Engineer: What surface of the target does the binder cover?

Analyst: A patch where a helical stretch, several strands and neighbouring loops meet, on a PF04365 family protein from Leptospira. Every structure and binding outcome here is computed from models of the complex, not measured.

Engineer: The target sequence is: MNLLEDVFKRNIRITLERRRHFEEDHPEMFGQDEKIAECLSQPDQVRISKADSSVELFYKLFEATPVGRKYLCAVIKNRGEDLFLVTAYFTDKVKEGVVLYG

The starting antibody Fv, numbered sequentially along each chain, is: VH: EVQLVESGGGLVQPGGSLRLSCAASGFTSSLSLTHWVRQSPGKGLEWVARIFLPNGSTRYADSVKGRFTISADTSKNTAYLQMNSLRAEDTAIYYCSRETVSDGDRAQYWGQGTLVTVSS VL: DIQMTQSPILLSASVGDRVTITCRASQDIFESLAWYQQRTNGSPRLLIYSADDLESGVPSRFSGSRSGTDFTLTISSLQPEDIADYYCQQSFEGLRTFGAGTKVEIK

The first trial changes light Gly94 to Glu in CDR-L3. The start has no reliable pose, so the glycine's contacts are unknown. How is the predicted favourability of binding affected?

Analyst: It goes down. There is still no reliable pose to explain why, and the start remains the incumbent.

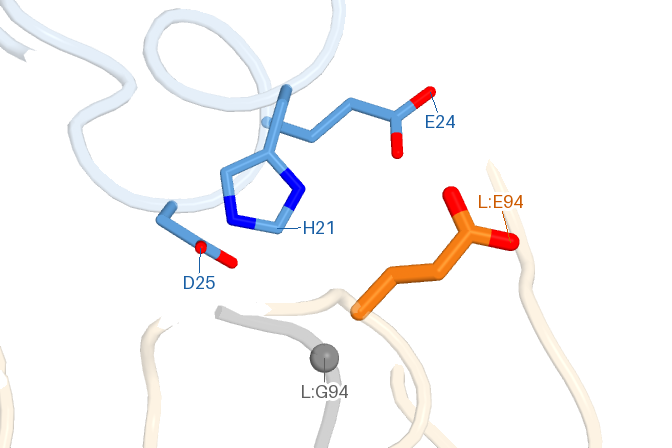
Light Gly94 to Glu near target His21, Glu24 and Asp25, with old side chains gray, new ones orange and target residues blue. In every panel, a dashed line is a polar contact in that particular model; some don't hold up in repeat predictions, and the text doesn't count them.

Engineer: True or false: changing light Glu31 to Asp and light Phe92 to Gln, both with unknown contacts, weakens predicted binding.

Analyst: True, so both are dropped. The pose stays uncertain, and neither replacement can be singled out.

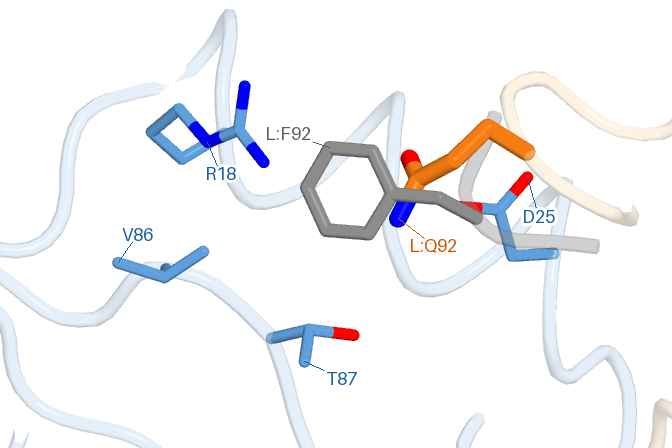
Light Phe92 to Gln near target Arg18, Asp25, Val86 and Thr87.

Engineer: If we change heavy Leu31 to Tyr in CDR-H1 and heavy Ser102 to Gly in CDR-H3, again without known contacts, should we expect improvement?

Analyst: Yes, and the pair becomes the incumbent. A credible pose appears: the tyrosine rests on target Pro66 and Val67, and the glycine backbone hydrogen-bonds to target Lys70. A ring suits that nonpolar patch, and glycine may let its loop approach closely, but their contributions cannot be separated.

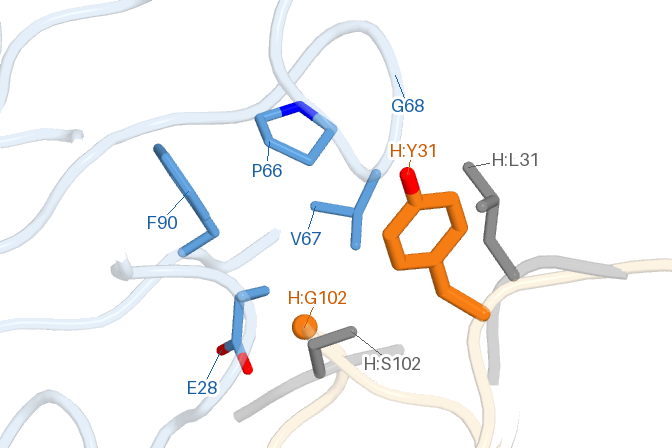
Heavy Leu31 to Tyr and Ser102 to Gly near target Glu28, Pro66, Val67, Gly68 and Phe90.

Engineer: Take heavy Tyr31 to Phe, with light Ser50 to Pro in CDR-L2. The tyrosine lies on target Pro66 and Val67; the serine backbone hydrogen-bonds to target Lys95. Better or worse than the incumbent?

Analyst: Neither; predicted binding is about the same, and the incumbent stays. The pose shifts, putting the phenylalanine on target Pro27 and Glu28. The proline only grazes target Lys95, and light Asp53 loses its salt bridge there, while heavy Arg50 gains one with target Glu24. Gains and losses may cancel.

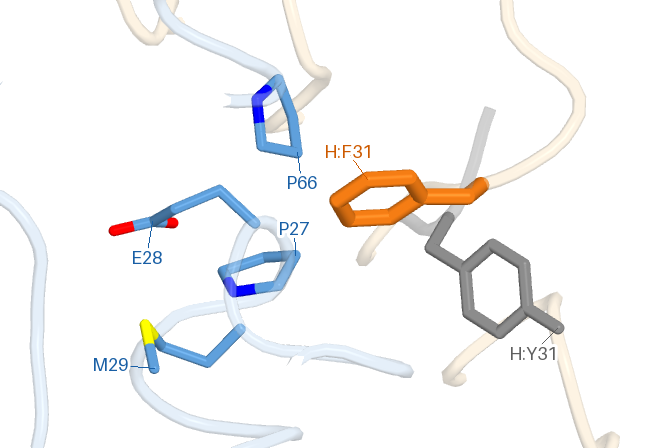
Heavy Tyr31 to Phe near target Pro27, Glu28, Met29 and Pro66, with the old binder overlaid on the new pose.

Engineer: Heavy Val101, in CDR-H3, contacts target Glu28 and Val67. Does changing it to Pro give better affinity?

Analyst: Yes, predicted affinity is better, and we keep it. Proline retains only the Val67 contact, so contacts do not explain the gain. It may stiffen the loop in a useful shape.

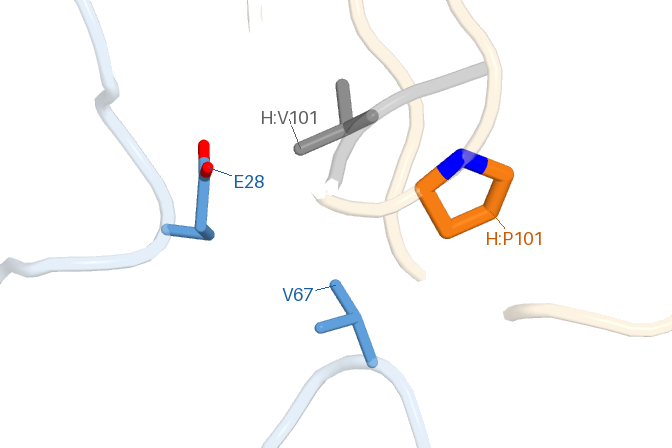
Heavy Val101 to Pro near target Glu28 and Val67.

Engineer: Summarise the consequence of heavy Asp103 to Pro with light Phe92 to Leu. The aspartate hydrogen-bonds to target Thr91, close to the like-charged target Asp92; the phenylalanine leans on target Val86.

Analyst: Greatly reduced predicted binding, so both are discarded. No dependable pose survives. Losing a hydrogen bond, constraining the loop further or removing the aromatic ring could each contribute.

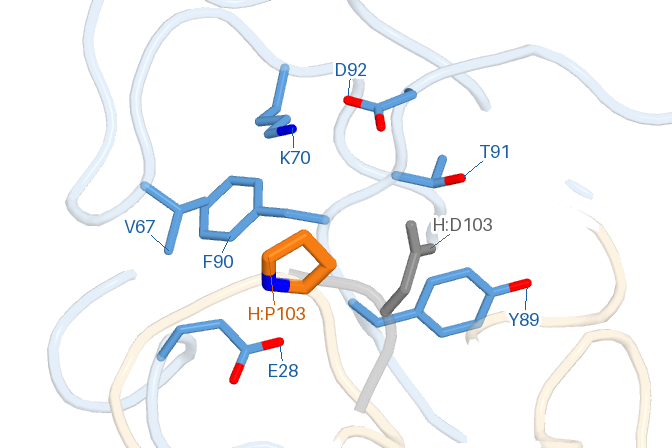
Heavy Asp103 to Pro near target Glu28, Val67, Lys70 and Tyr89 through Asp92.

Engineer: Light Glu31, in CDR-L1, lies against target Lys95. How does changing it to Asp, alone this time, affect the favourability of binding?

Analyst: It goes up in the model, giving a new incumbent. The contact is unchanged, so the reason is unclear; a shorter acid may hold its charge more steadily by the lysine. Its earlier setback came with another replacement and no settled pose.

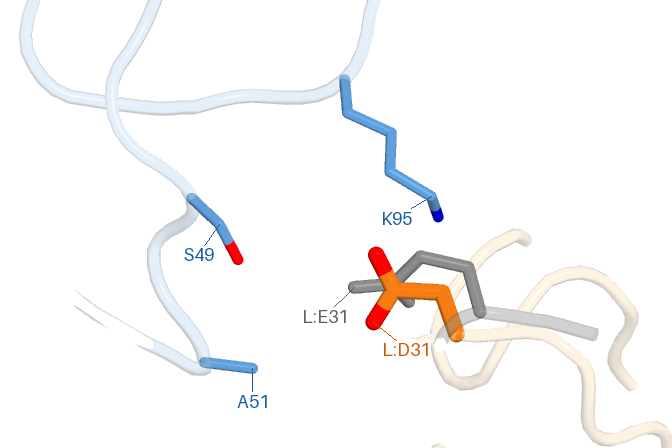
Light Glu31 to Asp near target Ser49, Ala51 and Lys95.

Engineer: Heavy Pro101 touches target Val67, with a backbone hydrogen bond to target Lys70, and light Glu93 hydrogen-bonds to target His21. True or false: heavy Pro101 to Met plus light Glu93 to Lys weakens binding.

Analyst: True, it is predicted to be far weaker, and the incumbent stands. The pose becomes unreliable. A looser heavy loop or the reversed light-chain charge could be responsible.

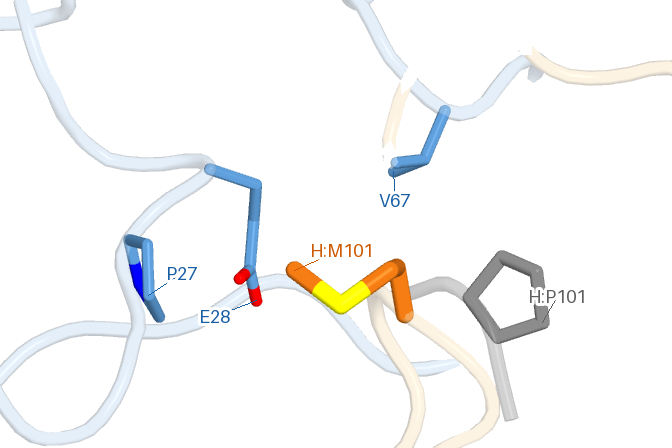
Heavy Pro101 to Met near target Pro27, Glu28 and Val67.

Engineer: Light Leu54, in CDR-L2, just brushes target Lys93. If we change it to Tyr, should we expect improvement?

Analyst: No, expect no meaningful change, so leucine stays. Tyrosine is equally peripheral, probably too distant for its ring to help.

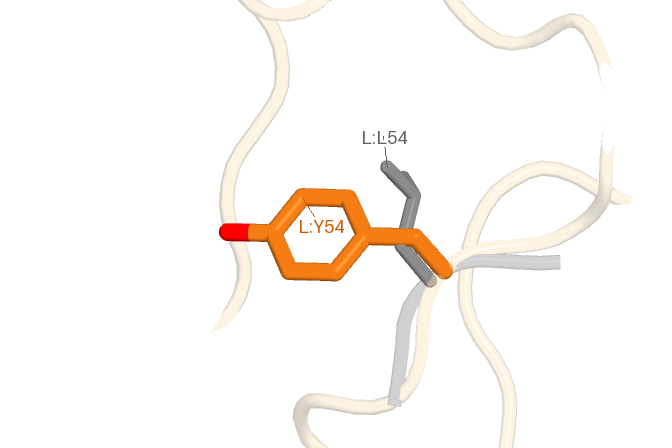
Light Leu54 to Tyr, with no target residue near enough to show.

Engineer: In CDR-L1, light Phe30 rests on target Val55 and Val86, while light Ser32 has no lasting contact. Would light Phe30 to Leu with Ser32 to Leu bind better or worse?

Analyst: Better, by prediction, and both are carried forward. The pose shifts: light Leu30 nestles against target Leu57, Val75 and Tyr89, and light Leu32 also meets Tyr89. Heavy Asp103 gains a salt bridge with target Lys70, and heavy Arg59 switches its bridge from target Glu24 to Asp25. The leucines plausibly fit the hydrophobic strand surface better, though neither is tested alone.

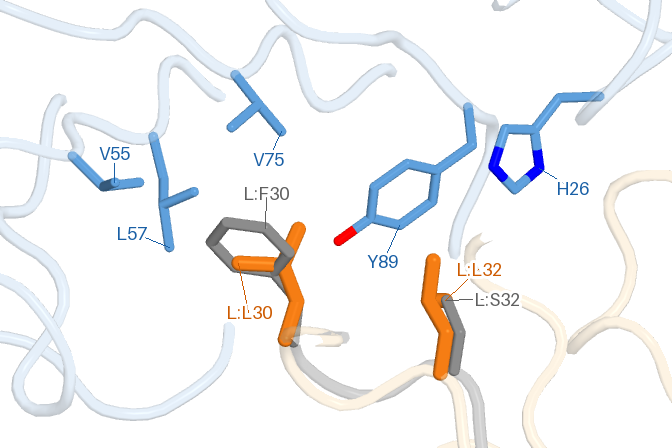
Light Phe30 to Leu and Ser32 to Leu near target His26, Val55, Leu57, Val75 and Tyr89, with the old binder overlaid on the new pose.

Engineer: Heavy Tyr31 still covers target Pro66 and Val67; light Tyr49, in the framework, has no steady partner. Does heavy Tyr31 to Phe with light Tyr49 to Arg give better affinity?

Analyst: No, predicted affinity is about equal, and neither is kept. The phenylalanine retains both contacts and adds target Glu28, suggesting the hydroxyl is dispensable. The arginine forms a salt bridge with target Asp92, perhaps offset by the cost of shedding water.

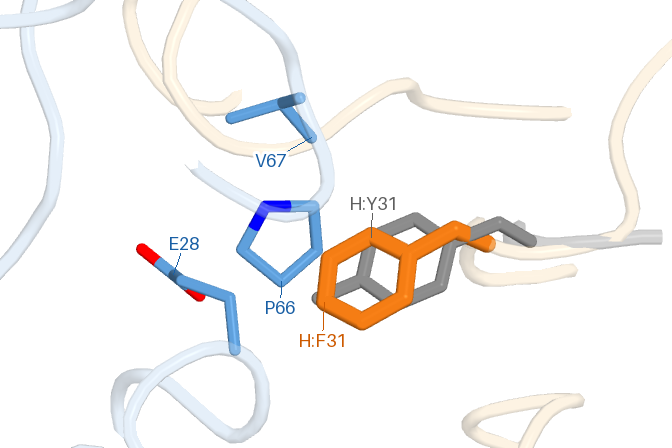
Heavy Tyr31 to Phe near target Glu28, Pro66 and Val67.

Engineer: Summarise the consequence of heavy Pro54 to Tyr with light Glu93 to Ser. The proline, in CDR-H2, makes no stable contact, and the glutamate now skims target Asp25.

Analyst: Enhanced predicted binding, making this the incumbent. The tyrosine reaches target Phe30, the serine still skims Asp25, and heavy Arg59 gains packing and a hydrogen bond to the backbone of target Glu24. Aromatic contact and relief of charge repulsion are both plausible causes.

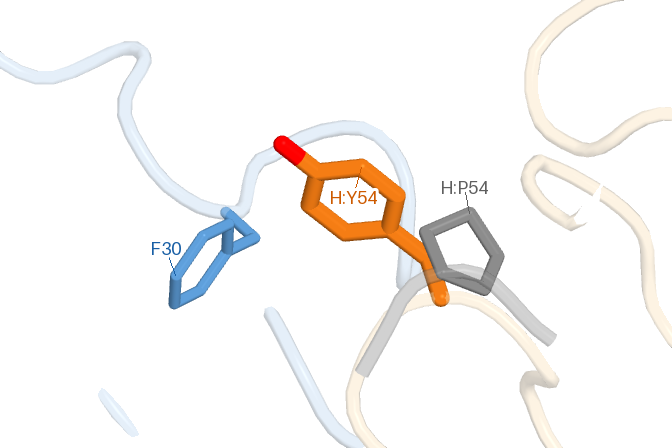
Heavy Pro54 to Tyr near target Phe30.

Engineer: Heavy Thr34, in CDR-H1, has no persistent target contact. How does changing it to Val affect the favourability of binding?

Analyst: It is essentially unaffected in the model, so threonine remains. The similarly shaped valine does not engage the target either.

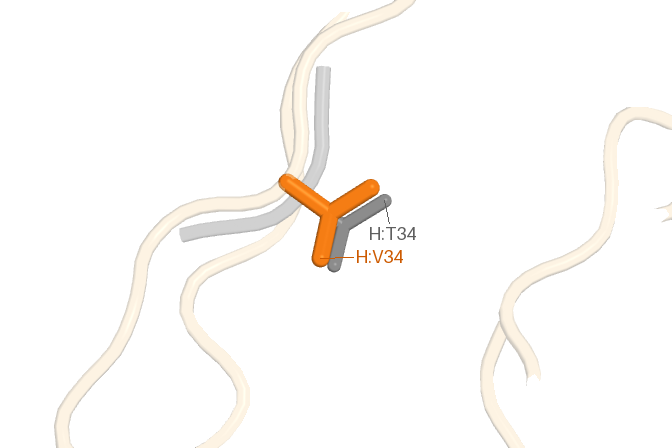
Heavy Thr34 to Val, with no target residue within drawing range.

Engineer: In CDR-H3, heavy Thr100 grazes target Val67 and heavy Ala107 has no regular partner. True or false: heavy Thr100 to Tyr with Ala107 to Leu weakens binding.

Analyst: True, it is predicted to weaken, and both are dropped. Neither new side chain holds a target contact, although heavy Gly102 regains its hydrogen bond to target Lys70. Contacts do not explain the decline; extra bulk may disturb the loop.

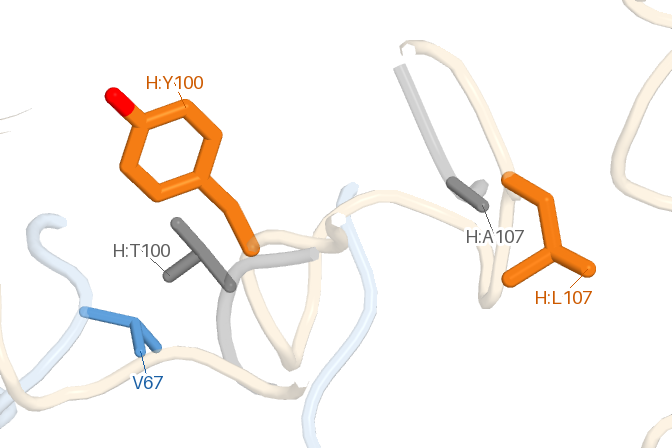
Heavy Thr100 to Tyr and Ala107 to Leu, with target Val67.

Engineer: Heavy Gly102 lightly touches target Glu28, Val67, Lys70 and Phe90; light Ser50 keeps its backbone bond to target Lys95. With heavy Gly102 to Phe and light Ser50 to Tyr, should we expect improvement?

Analyst: No, expect a steep decline, so the incumbent holds. The phenylalanine presses on target Glu28 and Val67. The tyrosine keeps the Lys95 bond, lies against target Thr91 and Lys95, and hydrogen-bonds to the target Phe90 backbone. But light Leu30 loses target Leu57, and heavy Arg59 its packing on target Glu24. The rings may prop the interface apart despite their new contacts.

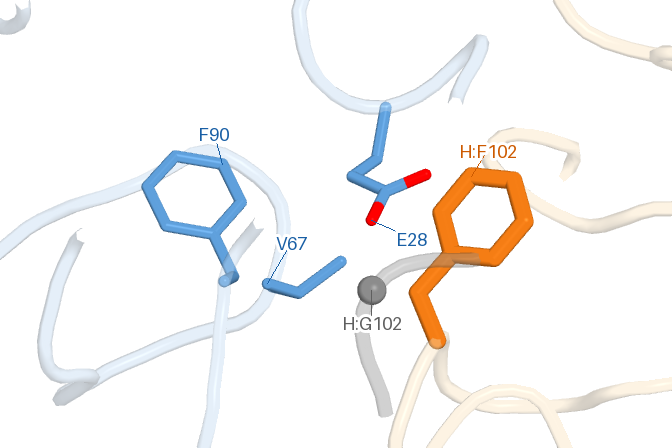
Heavy Gly102 to Phe near target Glu28, Val67 and Phe90.

Engineer: Light Ser93 sits at the edge of target Asp25. Would changing it to Asp bind better or worse than the incumbent?

Analyst: Worse, by prediction, so serine stays. The aspartate remains beside Asp25. Despite added CDR-H3 contacts, light Gly94 loses its backbone bond to Asp25, and light Asp31 its salt bridge with target Lys95. Repulsion between the acids is a likely cause, consistent with the earlier gain when glutamate left this position.

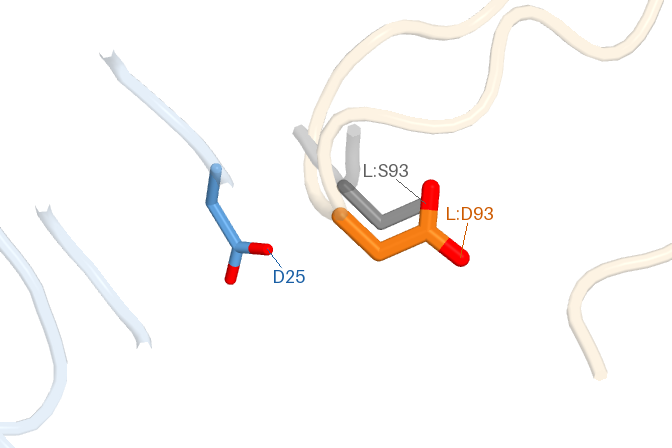
Light Ser93 to Asp near target Asp25.

Engineer: Which design comes out best overall?

Analyst: The one carrying heavy Tyr31, Tyr54, Pro101 and Gly102 with light Leu30, Asp31, Leu32 and Ser93. It is predicted to bind far better than the start, with a confidently modelled interface. Its sequence is: VH: EVQLVESGGGLVQPGGSLRLSCAASGFTSSYSLTHWVRQSPGKGLEWVARIFLYNGSTRYADSVKGRFTISADTSKNTAYLQMNSLRAEDTAIYYCSRETPGDGDRAQYWGQGTLVTVSS VL: DIQMTQSPILLSASVGDRVTITCRASQDILDLLAWYQQRTNGSPRLLIYSADDLESGVPSRFSGSRSGTDFTLTISSLQPEDIADYYCQQSFSGLRTFGAGTKVEIK

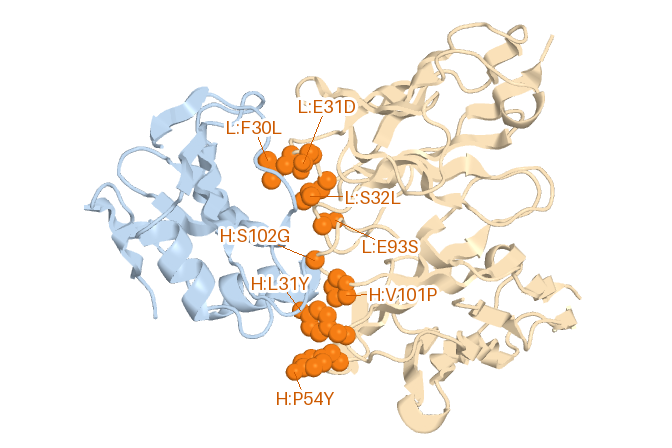
The final complex, with the target pale blue, the binder pale orange and side chains differing from the start as orange spheres.

Engineer: What does this target want from a binder?

Analyst: The predictions favour well-fitted nonpolar contacts: an aromatic ring at heavy 31 over target Pro66 and Val67, heavy Leu33 and Phe52 on target Pro27, heavy Tyr54 on target Phe30, light leucines 30 and 32 around target Leu57 and Tyr89, and light Phe92 on target Thr87.

They also favour complementary charges. Heavy Arg50 and Arg59 address the acidic target Glu24 and Asp25, heavy Asp103 pairs with target Lys70, light Asp31 and Asp52 with target Lys95, and light Asp53 with target Lys93. CDR-H3 fares best with proline at heavy 101 and glycine at 102, and CDR-L3 with a small neutral residue at light 93 beside Gly94.

They argue against acids at light 93 or 94, near target Asp25, and, less certainly because those replacements come in pairs, against added bulk in CDR-H3 or at light 50.